# Side-chain replacements in a minibinder against FliW

The binder covered a surface of the Brevibacillus flagellar assembly factor FliW where aromatic and aliphatic side chains on β-strands lay beside loops bearing both polar and nonpolar residues. All structures were computed, and every outcome was inferred from them without measurement.

Target sequence: MTQSQAIQSMELSFPDGVPGFPQLSRFQMTQEEAGQPFFSLKSLEDEQVGFWMIDPFPFFPQYEFTLAEAVKKQLQIEEGTPLSVRTVITVRNEGDVTVNLKAPIIINEEKALAKQVILNDENYGIRQPLFQRPKAASE

Starting binder, 81 residues: QSDEELLEEAIEEIKGNPEKFERLKKKLEKKDDDNPEDFAALIVYFGLNGRIKGLYELIKKLRENKEFRKLFRKLVKENYQ

Co-folded model of the target and the binder:
Amino acid sequence: MTQSQAIQSMELSFPDGVPGFPQLSRFQMTQEEAGQPFFSLKSLEDEQVGFWMIDPFPFFPQYEFTLAEAVKKQLQIEEGTPLSVRTVITVRNEGDVTVNLKAPIIINEEKALAKQVILNDENYGIRQPLFQRPKAASE
Amino acid sequence: QSDEELLEEAIEEIKGNPEKFERLKKKLEKKDDDNPEDFAALIVYFGLNGRIKGLYELIKKLRENKEFRKLFRKLVKENYQ
């Protein structure tokens, strides 16, 4: 992370932490370049904990889900509240980039509240390839 | 910003890490096929670790435009010496 200047950063509270780190509740989300769908999320409490994220919708236009009412209450979401969705990506090597579509991070930016939510949809995986070749193109 | 300028800036950032640049060169030498998804995965891998500007635009062009992929290969080869 560059130390000279962060472009469009904000601190987020994760009252329930994140899976694997329930004790970490304060994170800084940084948009890596203005207008680009790439973000980093770094713990303000443990320098070794951080994640790369994307805005998933430019990559998965059909991605959709319904938020449980308990999640809406936890995030103080009311009718008309604008929400942001981010998904964690894992970059393992030059040809292996996956996205966790099963557990999106839901953000109420007005309140600076966030929660990583596990979806019930069997079609969304935790290691879904970021890029999928259309089957018609493979022929 | 032109396609060549976008690619030259990305390659220059990758060249700042000689080990990354060598891996990129080797990966491109092994592949003669024109698989857009492989190029996209490559540029995400190098771009996130190398802080490449315009990463999403690069991904889109590499996936959608064969001539852009050819230019990328050409520019990488020109920079290996």

Binder helix 3 lay across target Phe38, Trp52, Val91, Glu94, Val97 and Phe131. Helix 4 met target Gln36, Phe38, Phe131 and nearby residues, while helix 2 reached target Glu94. Each round modified the best design so far, called the parent, and was judged against it.

## Round 1: leucine 48 to glutamate, arginine 63 to histidine

Together, these replacements were predicted to be severely damaging. In the parent, Leu48 rested against target Phe38 and Trp52, and Arg63 against target Phe131; the variant could not be placed reliably. Burying a carboxylate among aromatic rings was a plausible cause, although neither change was tested alone.

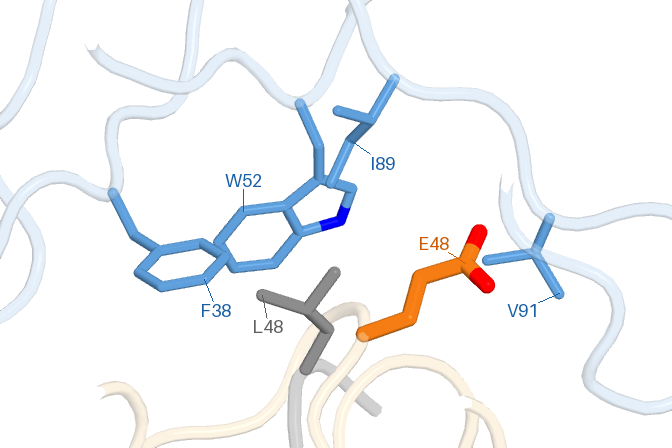
Leucine 48 to glutamate, with the old side chain gray, the new one orange, and target Phe38, Trp52, Ile89 and Val91 blue. Each close-up shows one of several predicted models, with close polar atoms joined by dashes; the description keeps to bonds found in a majority of the models.

## Round 2: glutamate 13 to lysine

This charge reversal in helix 1 was predicted to be advantageous and was carried forward. Neither side chain touched FliW consistently, so the contacts did not explain the gain.

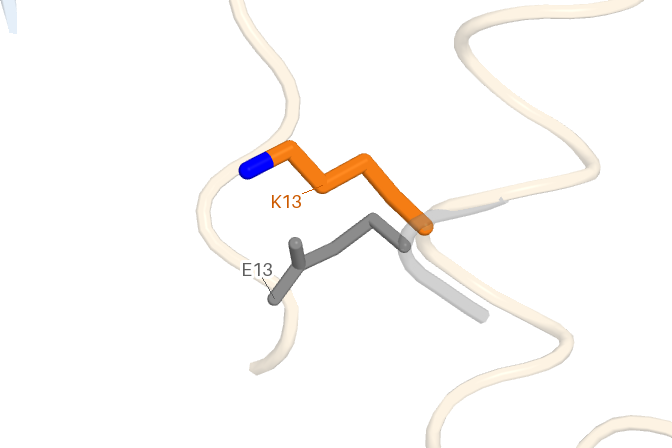
Glutamate 13 to lysine, with no target residue near enough to draw.

## Round 3: aspartate 33 to glutamate, phenylalanine 46 to glutamate

The prediction for this pair was strongly damaging, with no dependable binding arrangement. Loop residue Asp33 had only grazed target Arg133, whereas Phe46 in helix 3 had lain against target Glu94. A new negative charge beside that glutamate may have repelled it, but the two effects were not separated.

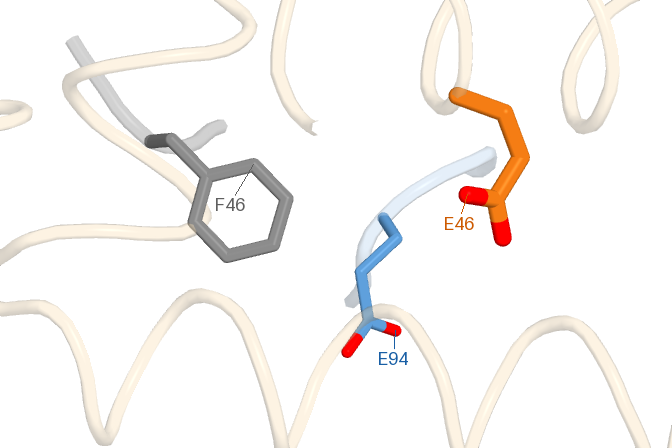
Phenylalanine 46 to glutamate, overlaid on the parent's pose beside target Glu94.

## Round 4: asparagine 35 to isoleucine, asparagine 49 to glutamine

Replacing both asparagines was predicted to be highly damaging. Asn35, in a loop, had brushed target Arg133, and Asn49, in helix 3, had just reached target Trp52. Such marginal contacts did not explain why the variant's position on FliW became uncertain.

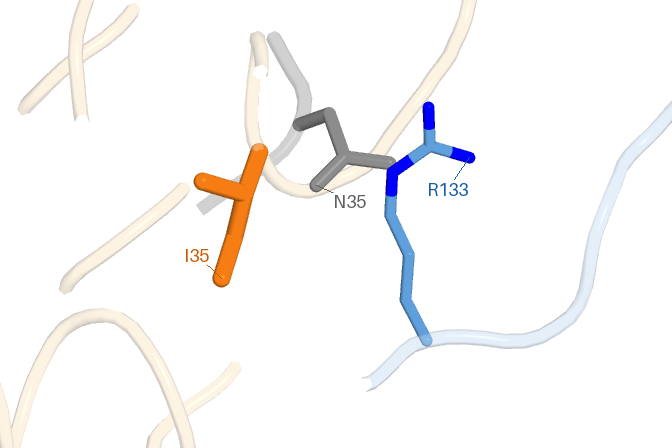
Asparagine 35 to isoleucine, near target Arg133.

## Round 5: glycine 50 to phenylalanine

Phenylalanine here was predicted to be advantageous and joined the parent. Position 50 made no persistent target contact before or after. Glycine favors helices poorly, so its replacement may have steadied helix 3.

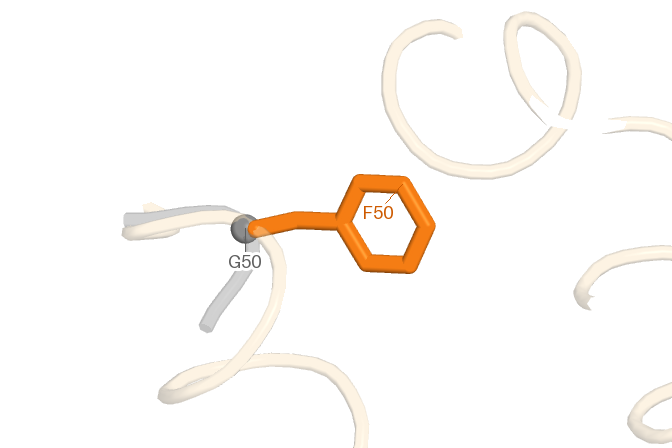
Glycine 50 to phenylalanine, with no target residue within drawing range.

## Round 6: arginine 23 to tyrosine, arginine 63 to glutamine

These replacements were predicted to be tolerated, with no clear gain, and the parent was retained. In helix 2, Tyr23 exchanged the arginine's salt bridge to target Glu94 for a hydrogen bond and packing, which may have compensated. Gln63 in helix 4 scarcely reached target Phe131, and binder Phe46 lost contact with target Glu94.

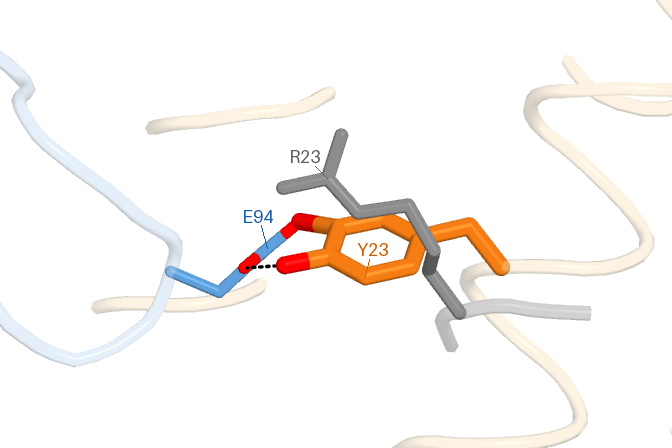
Arginine 23 to tyrosine, beside target Glu94.

## Round 7: glutamate 37 to methionine, leucine 55 to valine

A severely damaging effect was predicted for this combination. Met37 in helix 3 still met target Phe131 and Gln132, and Val55 in helix 4 still met target Phe38. Binder Val44 gained contact with that same Phe38, while binder Glu57 lost its hydrogen bond to target Gln36. The shorter, β-branched valine may have suited helix 4 poorly, but the contacts gave no clear explanation.

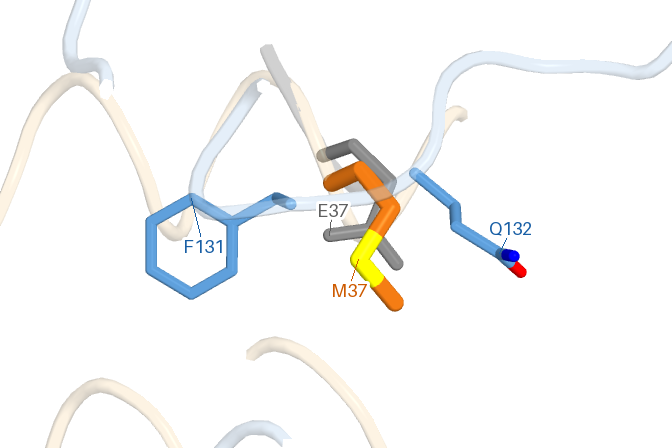
Glutamate 37 to methionine, with target Phe131 and Gln132.

## Round 8: lysine 31 to methionine, tyrosine 45 to phenylalanine

This pair was predicted to be advantageous, and both replacements were kept. Loop position 31 had no lasting target contact in either form. Phe45 in helix 3 preserved the tyrosine's packing against target Val91, Asn93 and Glu94, suggesting that the hydroxyl was dispensable. New hydrogen bonds linked binder Asn35 to target Arg133, and the backbone of binder Leu55 to target Gln36. Neither replacement could be credited individually.

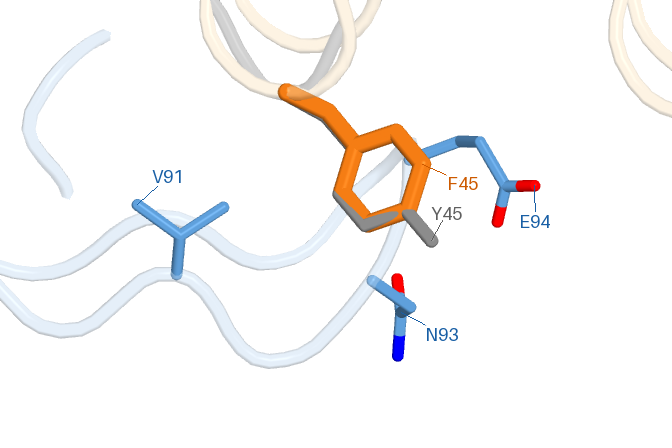
Tyrosine 45 to phenylalanine, with target Val91, Asn93 and Glu94.

## Round 9: phenylalanine 45 to histidine

Histidine was predicted to be damaging. It kept the same neighbors and added a hydrogen bond to the backbone of target Asn93, while binder Lys27 gained one to the backbone of target Glu94. However, the backbone hydrogen bond between binder Leu42 and target Glu94 disappeared, as did both bonds gained in round 8. The smaller, more polar ring perhaps fitted beside target Val91 less well than phenylalanine.

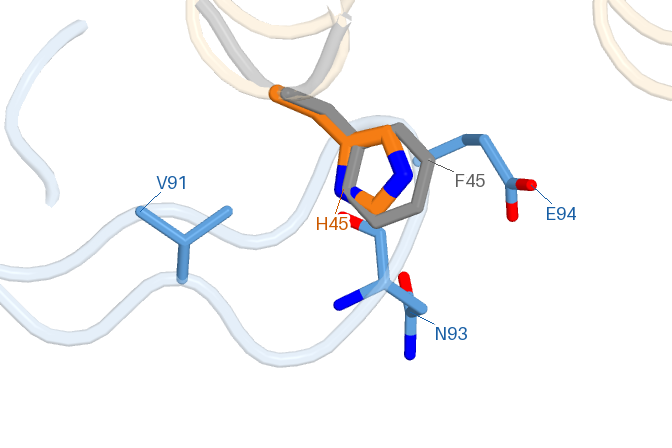
Phenylalanine 45 to histidine, beside target Val91, Asn93 and Glu94.

## Round 10: arginine 23 to methionine, leucine 42 to phenylalanine

In combination, these changes were predicted to be strongly damaging. Both new side chains touched target Glu94, but its salt bridge to position 23, backbone hydrogen bond to position 42 and packing with binder Phe46 were gone. Binder Leu55 also lost its bond to target Gln36, while binder Ala41 gained contact with target Phe131. Since the salt bridge had been expendable in round 6, losing both polar links to Glu94 together may have mattered.

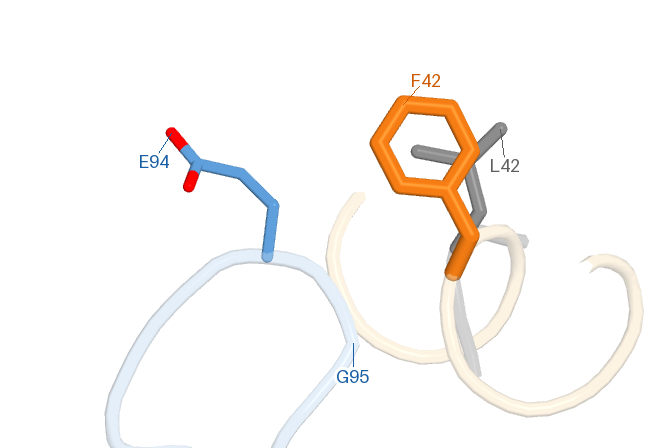
Leucine 42 to phenylalanine, near target Glu94 and Gly95.

## Round 11: glutamate 37 to alanine, leucine 55 to methionine

Predicted to be tolerated, this pair left the parent in place. Ala37 touched target Phe131 and Arg133 instead of Phe131 and Gln132. Met55 stayed against target Phe38 without the backbone bond to target Gln36, and binder Asn35 lost its bond to target Arg133. Neither these bonds nor the charge at position 37 appeared essential.

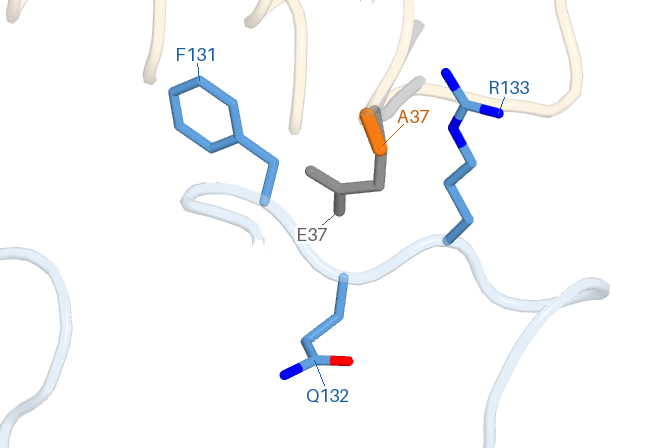
Glutamate 37 to alanine, with target Phe131, Gln132 and Arg133.

## Round 12: alanine 41 to methionine

This helix 3 replacement was predicted to be neutral and was not adopted. Alanine had touched only target Gly95, whereas methionine also reached target Val97 and Phe131. Binder Val44 additionally met target Leu130, but binder Asn35 lost its bond to target Arg133. The extra packing brought no net benefit.

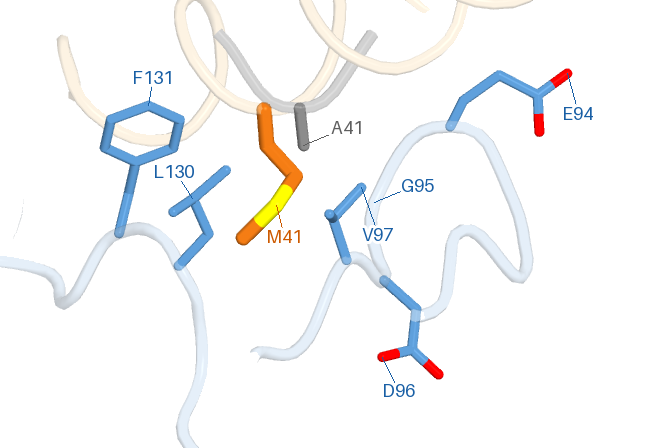
Alanine 41 to methionine, among target Gly95, Val97, Leu130 and Phe131.

## Round 13: alanine 40 to methionine

Methionine at position 40 was predicted to be tolerated, without displacing the parent. Like alanine, it lay against target Phe131, but binder Arg63 lost contact with that ring, so one contact may simply have substituted for another.

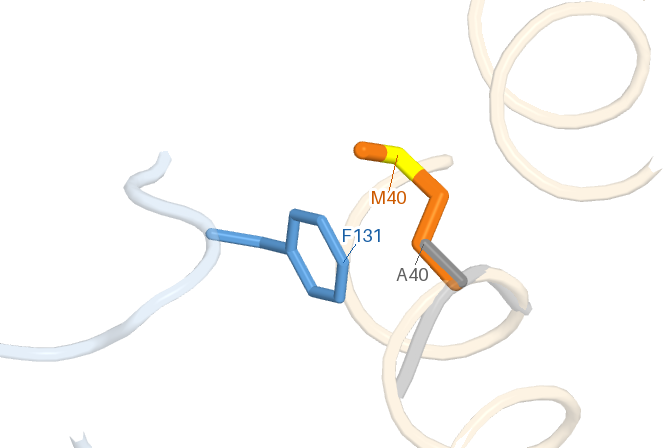
Alanine 40 to methionine, beside target Phe131.

## Round 14: valine 44 to histidine

This replacement was predicted to be severely damaging. Val44, in the middle of helix 3, had nestled against target Val97 and Phe131, and the variant yielded no trustworthy complex. A larger, polar ring probably suited this nonpolar site badly.

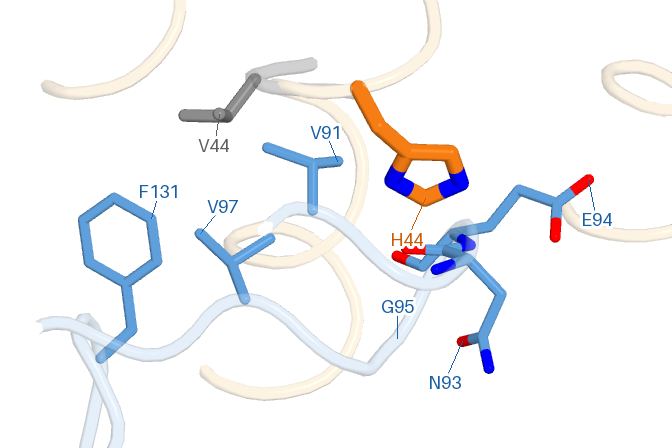
Valine 44 to histidine, overlaid on the parent's pose near target Val91, Val97 and Phe131.

## Round 15: glutamate 37 to arginine

Reversing this charge was predicted to be highly damaging. Arg37 kept the contacts with target Phe131 and Gln132 and added a hydrogen bond to the Phe131 backbone, but it also pressed against target Arg133. Binder Tyr56 gained contact with target Phe38, while both bonds from round 8 were lost. As alanine had been tolerated here, repulsion between the arginines seemed a likelier cause than removal of the acid.

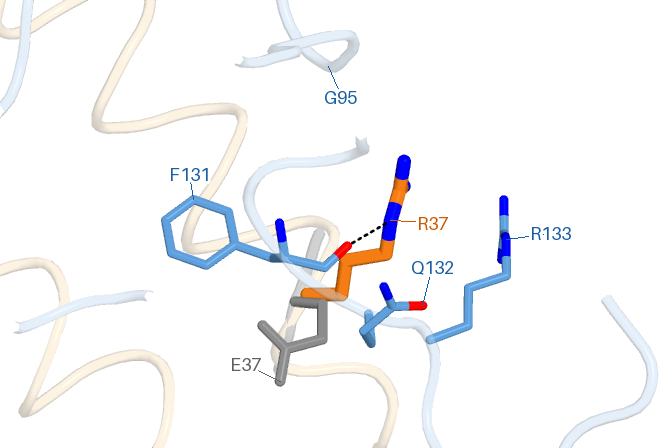
Glutamate 37 to arginine, with target Phe131, Gln132 and Arg133.

## Round 16: valine 44 to serine

For serine, the predicted effect was strongly damaging. It retained the valine's contact with target Phe131 but not with target Val97, and binder Leu55 lost its bond to target Gln36. Together with round 14, this suggested that the site needed a well-fitting nonpolar side chain.

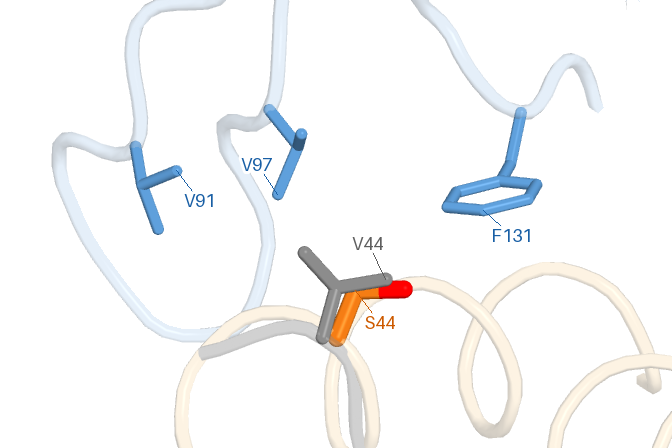
Valine 44 to serine, with target Val91, Val97 and Phe131.

## The resulting design

The best design arose in round 8 and carried Lys13, Met31, Phe45 and Phe50. It was predicted to be far better than the start, with a confidently modelled interface, although only Phe45 among these residues touched FliW consistently.

Final sequence: QSDEELLEEAIEKIKGNPEKFERLKKKLEKMDDDNPEDFAALIVFFGLNFRIKGLYELIKKLRENKEFRKLFRKLVKENYQ

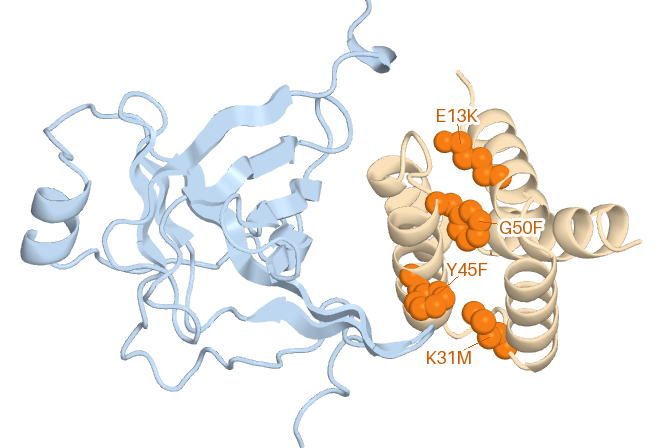
The whole final complex, with the target pale blue, the binder pale orange and side chains differing from the start as orange spheres.

## What FliW wanted from a binder

The predictions favored a nonpolar face on helix 3: valine at 44 against target Val97 and Phe131, and phenylalanine at 45 beside target Val91. Paired replacements gave less direct support for leucine at 48 and leucine or methionine at 55, both against target Phe38. Around target Glu94, the favored arrangement combined Leu42 and its backbone hydrogen bond, Phe46, and a hydrogen-bond donor at 23. Away from the interface, Lys13 and Phe50 were each worth keeping.

Methionine at 40 or 41 offered no predicted gain. The predictions argued against polar residues at 44, histidine at 45 and arginine at 37 beside target Arg133, and, more tentatively, against glutamate at 46 or 48.